Engineer: How does a small helical binder hold a site where exposed hydrophobic side chains lie beside glycine-rich loops and charged groups? The target is a cytokinin riboside 5'-monophosphate phosphoribohydrolase from Bacillota.

Target sequence: MNICVYGASSALLKNIYYEKTEELGRAIGKRGHGLVFGGGATGMMGAAARGVAAENGYILGIAPRFFDQPGVLYEKCTEFIFTENMRERKKLLEEKSDATIVAPGGIGTYDEFFEIFTLKSLKRIDRPIVLYNIDGYYDKMKALLEYTAEEKFMDFSVLDLVVFLDEPTAVLDYLENYKK

Starting binder: DDDDDEDEAERAMLWDMLNTFLAYPKKEGDEKMLAFLEEIQEEFETVDVAEMKALLDKFLDEFMT

Folding the sequences together gives this model.
């Protein structure tokens, strides 16, 4: 399957985030899956790509051409699609993938997560969505979503549309068994 | 001086990168991205190279995920 990974581009985070995301990338490649990602050379994107590359897996990068600057884009992708704008990039990341993993990240990563989560809640897409909860990073997001349902801003059933997992084996088992 | 020369070259490269990023939202009418980059542009004039890199990384974190 083609697995889209969103995550931070920052190289200034704790090493555990990079180490666990690279481990996930290795597991993706080892199981014969492909990576679809935003093309970034650093952060969670870079870590996922390095992991998949270490197992000779398929890597599709998608970014607008103006991001093609020194040190910005990962250079060892199997295939790279340059888009004309950010809207096309976002659309292709969704269209070229079958599953979504949300690695640790900030507001930009949350923006991508909540878009795909909203689309799933509206039944516009149907795919597995995993928050990759390295070191409990997403524990407070989970609590926020649960509280939102408790306060009746959404149905409790909306919580079933995403899962929080912290081990690569569990993540990939979930993706592989989805809709069976 | 030699360290300063390398900082000046790196500063020029970071300015070129910022100017390339600015051209996109000006052309596309992307007001959110433009406002973010214009705020960075104002800061670029007074900060050191380490902070310039941090500002561009912040932009990439916001828009490239």
């Amino acid at each position: 399957m083609n697995i889209c990974v969103y995550g931070a581009s920052s190289a200034l985070l704790k090493n555990i985030y990079y180490e666990k995301t690279e481990e996930l990338g290795r597991a993706i490649g080892k199981r014969g899956h492909g990576l679809v990602f935003g093309g970034g050379a650093t952060g969670m994107m870079g870590a996922a790509a390095r992991g998949v590359a270490a197992e000779n897996g398929y890597i599709l990068g998608i970014a607008p051409r103006f991001f093609d600057q020194p040190g910005v884009l990962y250079e060892k992708c199997t295939e790279f699609i340059f888009t004309e704008n950010m809207r096309e990039r976002k659309k292709l990341l969704e269209e070229k993938s079958d599953a979504t993993i949300v690695a640790p990240g900030g507001i930009g990563t949350y923006d991508e997560f909540f878009e795909i989560f909203t689309l799933k809640s509206l039944k516009r897409i149907d795919r597995p969505i995993v928050l990759y909860n390295i070191d409990g990073y997403y524990d407070k997001m989970k609590a926020l979503l649960e509280y939102t349902a408790e306060e009746k801003f959404m149905d409790f059933s909306v919580l079933d549309l995403v899962v929080f997992l912290d081990e690569p084996t569990a993540v990939l088992d979930y993706l592989e068994n989805y809709k069976k | 001086d030699d360290d300063d020369d390398e900082d000046e070259a790196e500063r020029a490269m970071l300015w070129d990168m910022l100017n390339t990023f600015l051209a996109y939202p000006k052309k596309e009418g992307d007001e959110k991205m433009l406002a973010f980059l214009e705020e960075i542009q104002e800061e670029f004039e007074t900060v050191d190279v380490a902070e310039m890199k941090a500002l561009l990384d912040k932009f990439l974190d916001e828009f490239m995920t």

Analyst: It has to cover the nonpolar surface while leaving polar groups with partners. All structures and binding changes here are computed, and none is confirmed by measurement.

At the start, the binder's first helix lays M17, T20, F21 and Y24 along a target surface that includes F66, F67, Q69 and M86. Its third helix brings F59 and L60 to target F67 and D61 to target S9 and S10. Its tail, M64 and T65, reaches target G40, M45, R89 and T109. Each step is compared with the parent, the best design so far.

Engineer: What does F59->Y + L60->G do?

Analyst: Computed binding drops sharply, and the pair is discarded. In the parent, both binder residues rest on target F67, and L60 also meets V72. The variant has no reliable placement. Glycine removes a hydrophobic side chain and tends to loosen a helix, while tyrosine adds a hydroxyl near nonpolar surface. Either could be responsible.

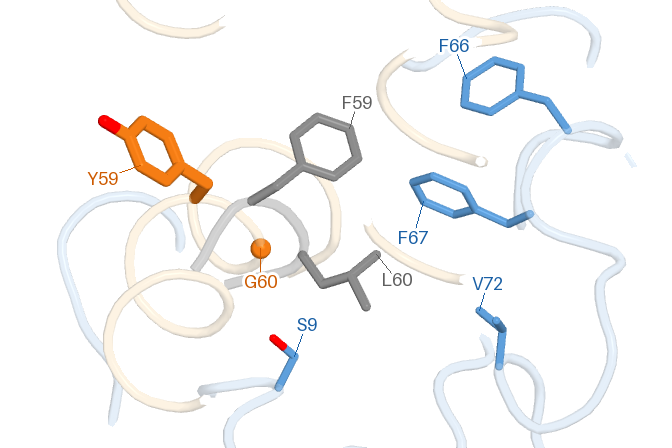
F59->Y + L60->G near target S9, F66, F67 and V72, with old side chains gray, new ones orange and target residues blue. Only one of the repeated predictions is pictured each time, with dashes for its possible hydrogen bonds; the text follows the consensus of the predictions, so the two can differ.

Engineer: And F21->H, in the first helix?

Analyst: That is expected to be a much weaker binder, so the parent stays. Binder F21 lies against target F66, F67 and Q69, and with histidine the complex cannot be modelled with confidence. A smaller, more polar ring probably suits those phenylalanines poorly.

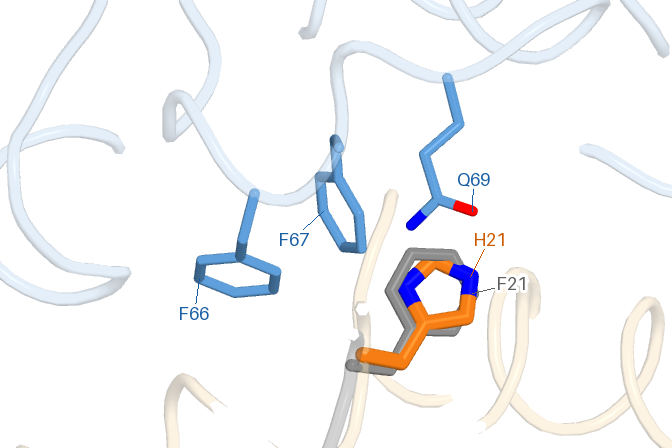
F21->H beside target F66, F67 and Q69.

Engineer: How does F63->I fare?

Analyst: It scores below the parent and is dropped. Binder F63, in the third helix, only grazes target F67, M86 and R89, yet the variant's position becomes uncertain. Such light contacts don't explain the loss. The ring may support the binder's own fold, and beta-branched isoleucine may fit that space less well.

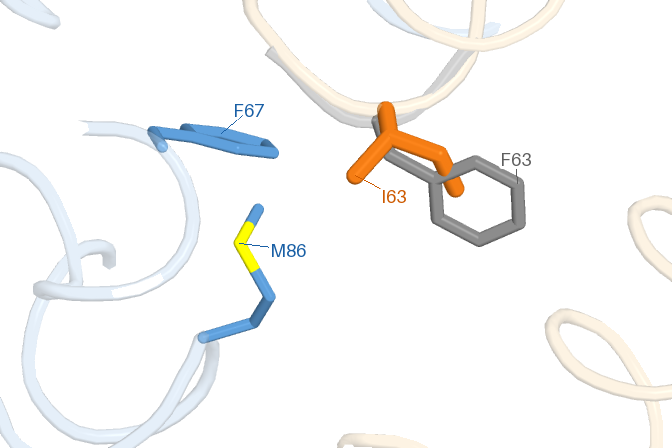
F63->I near target F67 and M86.

Engineer: What about D61->N?

Analyst: It is predicted to improve binding, and the variant becomes the parent. Binder N61 keeps the hydrogen bonds involving the backbone at target S9 and S10. It gives up the bond to the S9 side chain but settles against S10, while binder E62 gains contact with target I107. A neutral amide may be easier to tuck against this loop than a carboxylate, which is costly to take out of water.

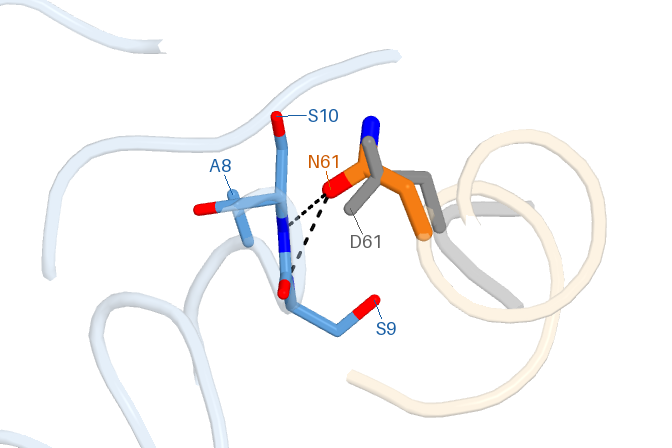
D61->N next to target A8, S9 and S10.

Engineer: What happens with F21->Y?

Analyst: Computed binding goes down, so phenylalanine stays. Tyrosine meets the same target residues, F66, F67 and Q69, but binder M13 loses target P70, and binder E62 loses I107. The hydroxyl gains no hydrogen bond to the target and may nudge this parent's fit.

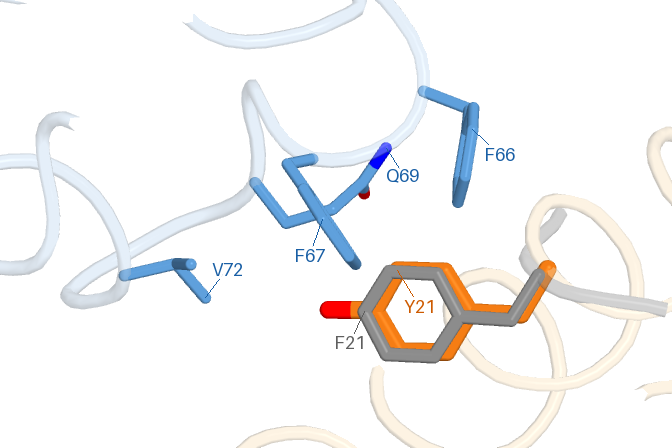
F21->Y among target F66, F67, Q69 and V72.

Engineer: And L60->H?

Analyst: It scores far below the parent and is set aside. Binder L60 covers target F67 and V72 while its backbone bonds to S9. With histidine, no dependable pose emerges. The likely difficulty is putting polar ring nitrogens against a greasy patch.

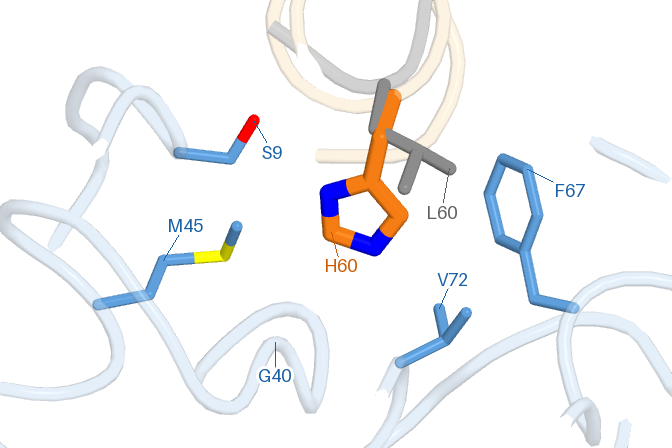
L60->H, with the variant laid onto the earlier design's pose, near target S9, G40, M45, F67 and V72.

Engineer: In the tail, what comes of M64->L + T65->N?

Analyst: The pair is predicted to impair binding and is not kept. Binder L64 still touches target G40, M45 and F67, but no longer reaches V72 as the longer methionine does. N65 retains the backbone bond to target R89 and the contact with G108 and T109, and adds hydrogen bonds to the backbone and side chain of T109. Extra hydrogen bonds need not pay off, since they replace bonds to water, though neither edit can be blamed alone.

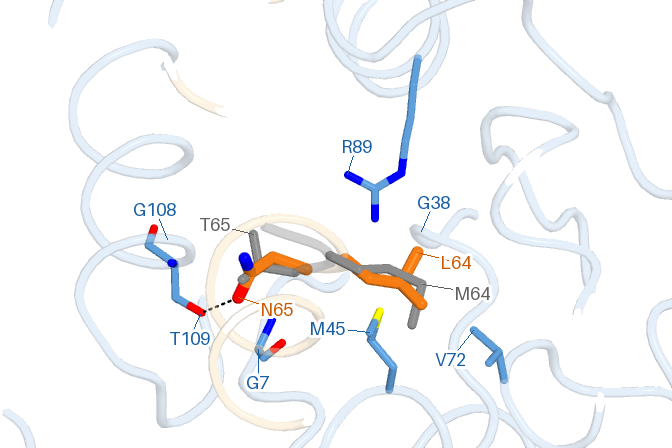
M64->L + T65->N amid target G7, G38, M45, V72, R89, G108 and T109.

Engineer: What of F21->Y + T65->N?

Analyst: This is expected to be a weaker binder, and the parent is unchanged. Binder Y21 keeps the ring's contacts, and N65 bonds to the side chain of target T109. Elsewhere, binder E28 loses its salt bridge to target R87, and E62 loses I107. Since F21->Y alone also scores below this parent, the result says little about asparagine.

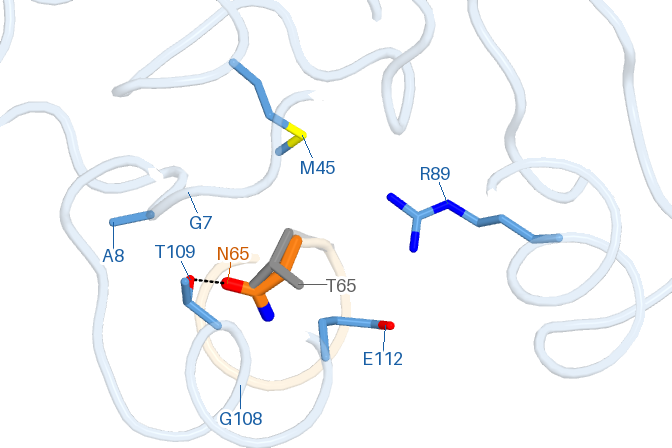
T65->N near target G7, A8, M45, R89, G108, T109 and E112.

Engineer: How about K26->R + E62->R + M64->L + T65->N?

Analyst: Computed binding goes up, and all four edits pass into the new parent. Binder R26, in the first helix, has no lasting target contact, like the lysine before it. R62 trades glutamate's contact with target I107 for a light brush with I107, G108 and D111. L64 rests on G40 and F67, without methionine's reach to M45 and V72, and N65 again bonds to T109.

The tail pair alone scores below the same parent, so the arginine edits, singly or together, appear to make the difference. Replacing a negative charge with a positive one near target D111 could help, but no salt bridge is predicted there.

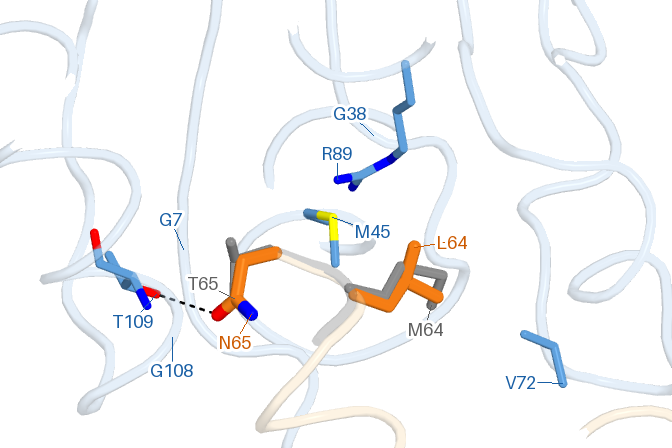
The tail edits M64->L + T65->N beside target G7, G38, M45, V72, R89, G108 and T109.

Engineer: What does M17->R + K58->R + L60->H + F63->W give?

Analyst: The set scores below the parent, and none of it is carried forward. Binder R17 stays on target Q69 and adds a hydrogen bond to the backbone of P70, while binder T20 loses Q69. In the third helix, R58 makes no stable target contact, H60 keeps leucine's contacts with S9, F67 and V72, and W63 remains as peripheral as phenylalanine. Histidine is a suspect given its earlier result, but this step cannot separate the edits.

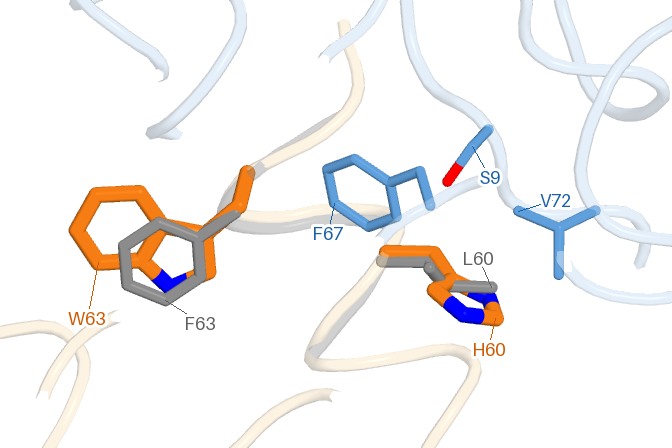
L60->H + F63->W near target S9, F67 and V72.

Engineer: And L60->H alone, on the current parent?

Analyst: It is predicted to impair binding severely, so leucine stays. The binder adopts a different pose, in which H60 merely skims target Q69 and leucine's contacts with S9, F67 and V72 are gone. Histidine can occupy the spot, as the previous step shows, but it seems to anchor the helix poorly.

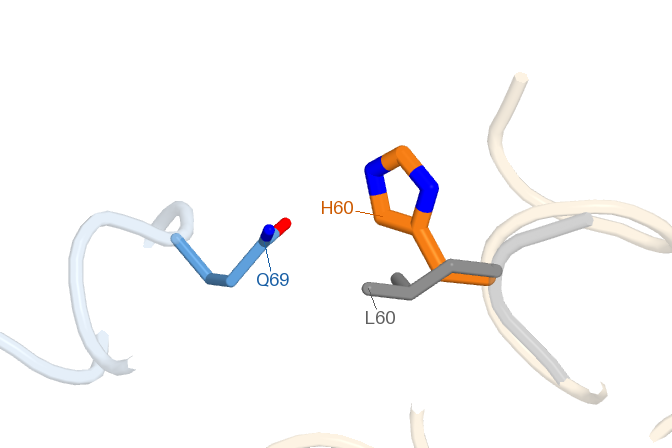
L60->H near target Q69, with the old binder laid onto the new pose.

Engineer: What follows from E28->P + L60->F + N61->D + R62->A?

Analyst: Computed binding falls steeply, and the set is rejected. The parent's light contacts from E28 to target E84 and N85, its L60 packing, its N61 bonds and its R62 contacts give way to a complex with no trustworthy pose. Proline can disrupt the first helix, phenylalanine may crowd leucine's space, aspartate undoes a favorable edit, and alanine removes a positive charge. Their shares are unknown.

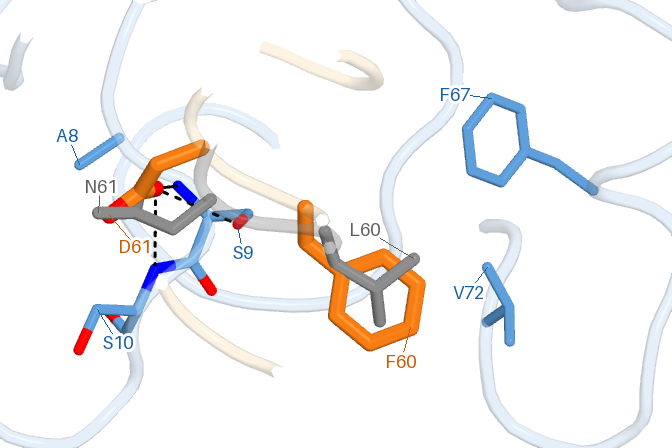
L60->F + N61->D beside target A8, S9, S10, F67 and V72.

Engineer: How does P25->A + F63->W do?

Analyst: It is expected to be a stronger binder and takes over as the parent. Binder position 25 has no persistent target contact before or after, and W63 still only brushes target F67, M86 and R89. Target F66 gains binder T20 and loses binder M33. The effect may be indirect: alanine could regularize the first helix, or tryptophan could fill out the binder's core. Neither edit is tested alone.

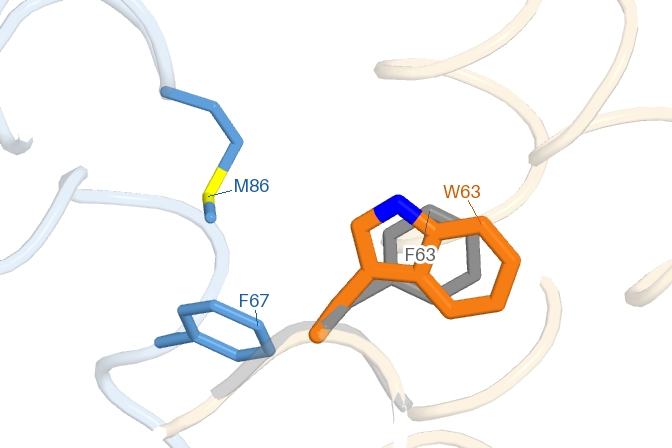
F63->W near target F67 and M86.

Engineer: What about D30->E, in the loop after the first helix?

Analyst: Computed binding is essentially unchanged, and the parent is retained. Aspartate has no regular target contact, and the longer glutamate just reaches target M86 and R87. Binder M33 regains F66 while T20 loses Q69. The same charge at the rim seems to make little difference.

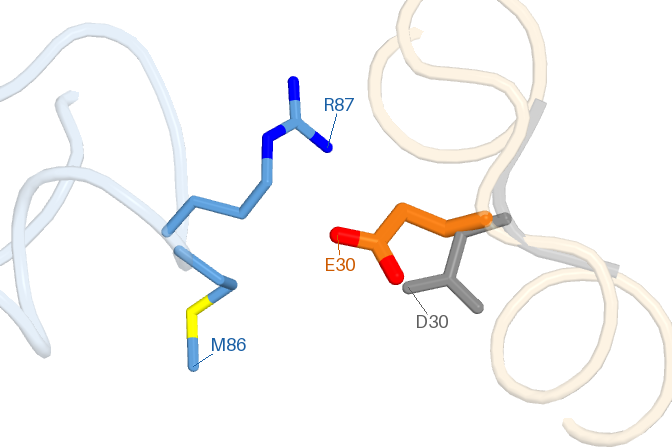
D30->E near target M86 and R87.

Engineer: And F21->Y on this parent?

Analyst: It scores about level and is not adopted. Binder Y21 again lies on target F66, F67 and Q69, while binder M17 shifts from V72 to P70. The hydroxyl's cost apparently depends on the surrounding design, but it offers no predicted gain in any setting tried.

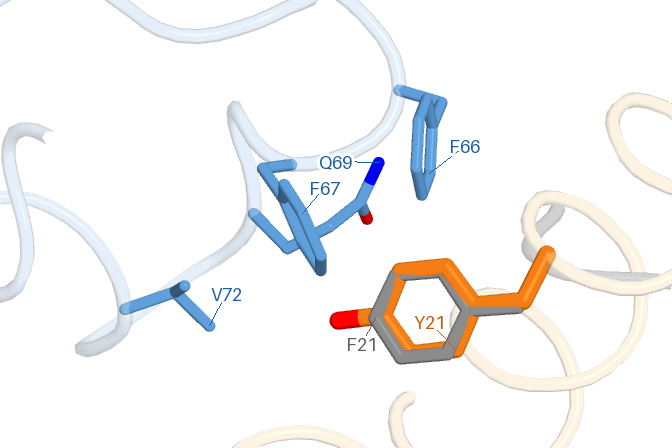
F21->Y beside target F66, F67, Q69 and V72.

Engineer: Which design comes out best overall?

Analyst: The one with P25->A + K26->R + D61->N + E62->R + F63->W + M64->L + T65->N. It is predicted to bind far better than the start, with a confidently modelled interface.

Final binder: DDDDDEDEAERAMLWDMLNTFLAYARKEGDEKMLAFLEEIQEEFETVDVAEMKALLDKFLNRWLN

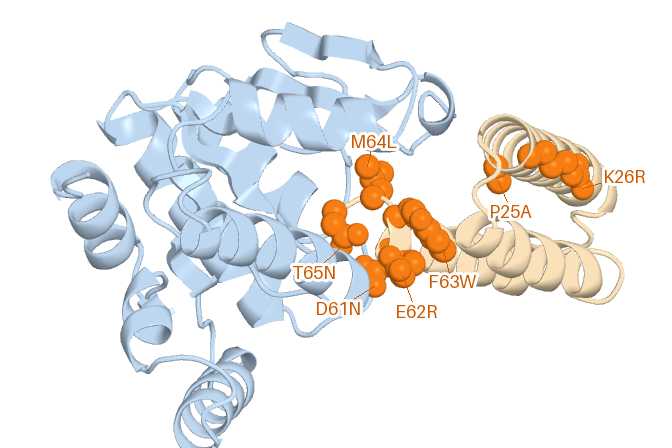
The whole final complex, with the target pale blue, the binder pale orange and side chains that differ from the start as orange spheres.

Engineer: So what does this target want from a binder?

Analyst: The predictions favor hydrophobic cover for target F66, F67 and V72, supplied by binder F21, F59, L60 and L64. They favor neutral N61 over aspartate against the S9 and S10 loop, and an aromatic over isoleucine at binder position 63.

Around that center, binder Y24 bonds to the backbone of target M86, and binder K27 and E28 form salt bridges with target E84 and R87, though no step isolates their value. Binder N65 bonds to target R89 and T109, but the L64 and N65 tail is favored only alongside R26 and R62.

The predictions argue against histidine at binder position 21 or 60, give no reason to put tyrosine at 21, and warn against assuming that added hydrogen bonds make a better design.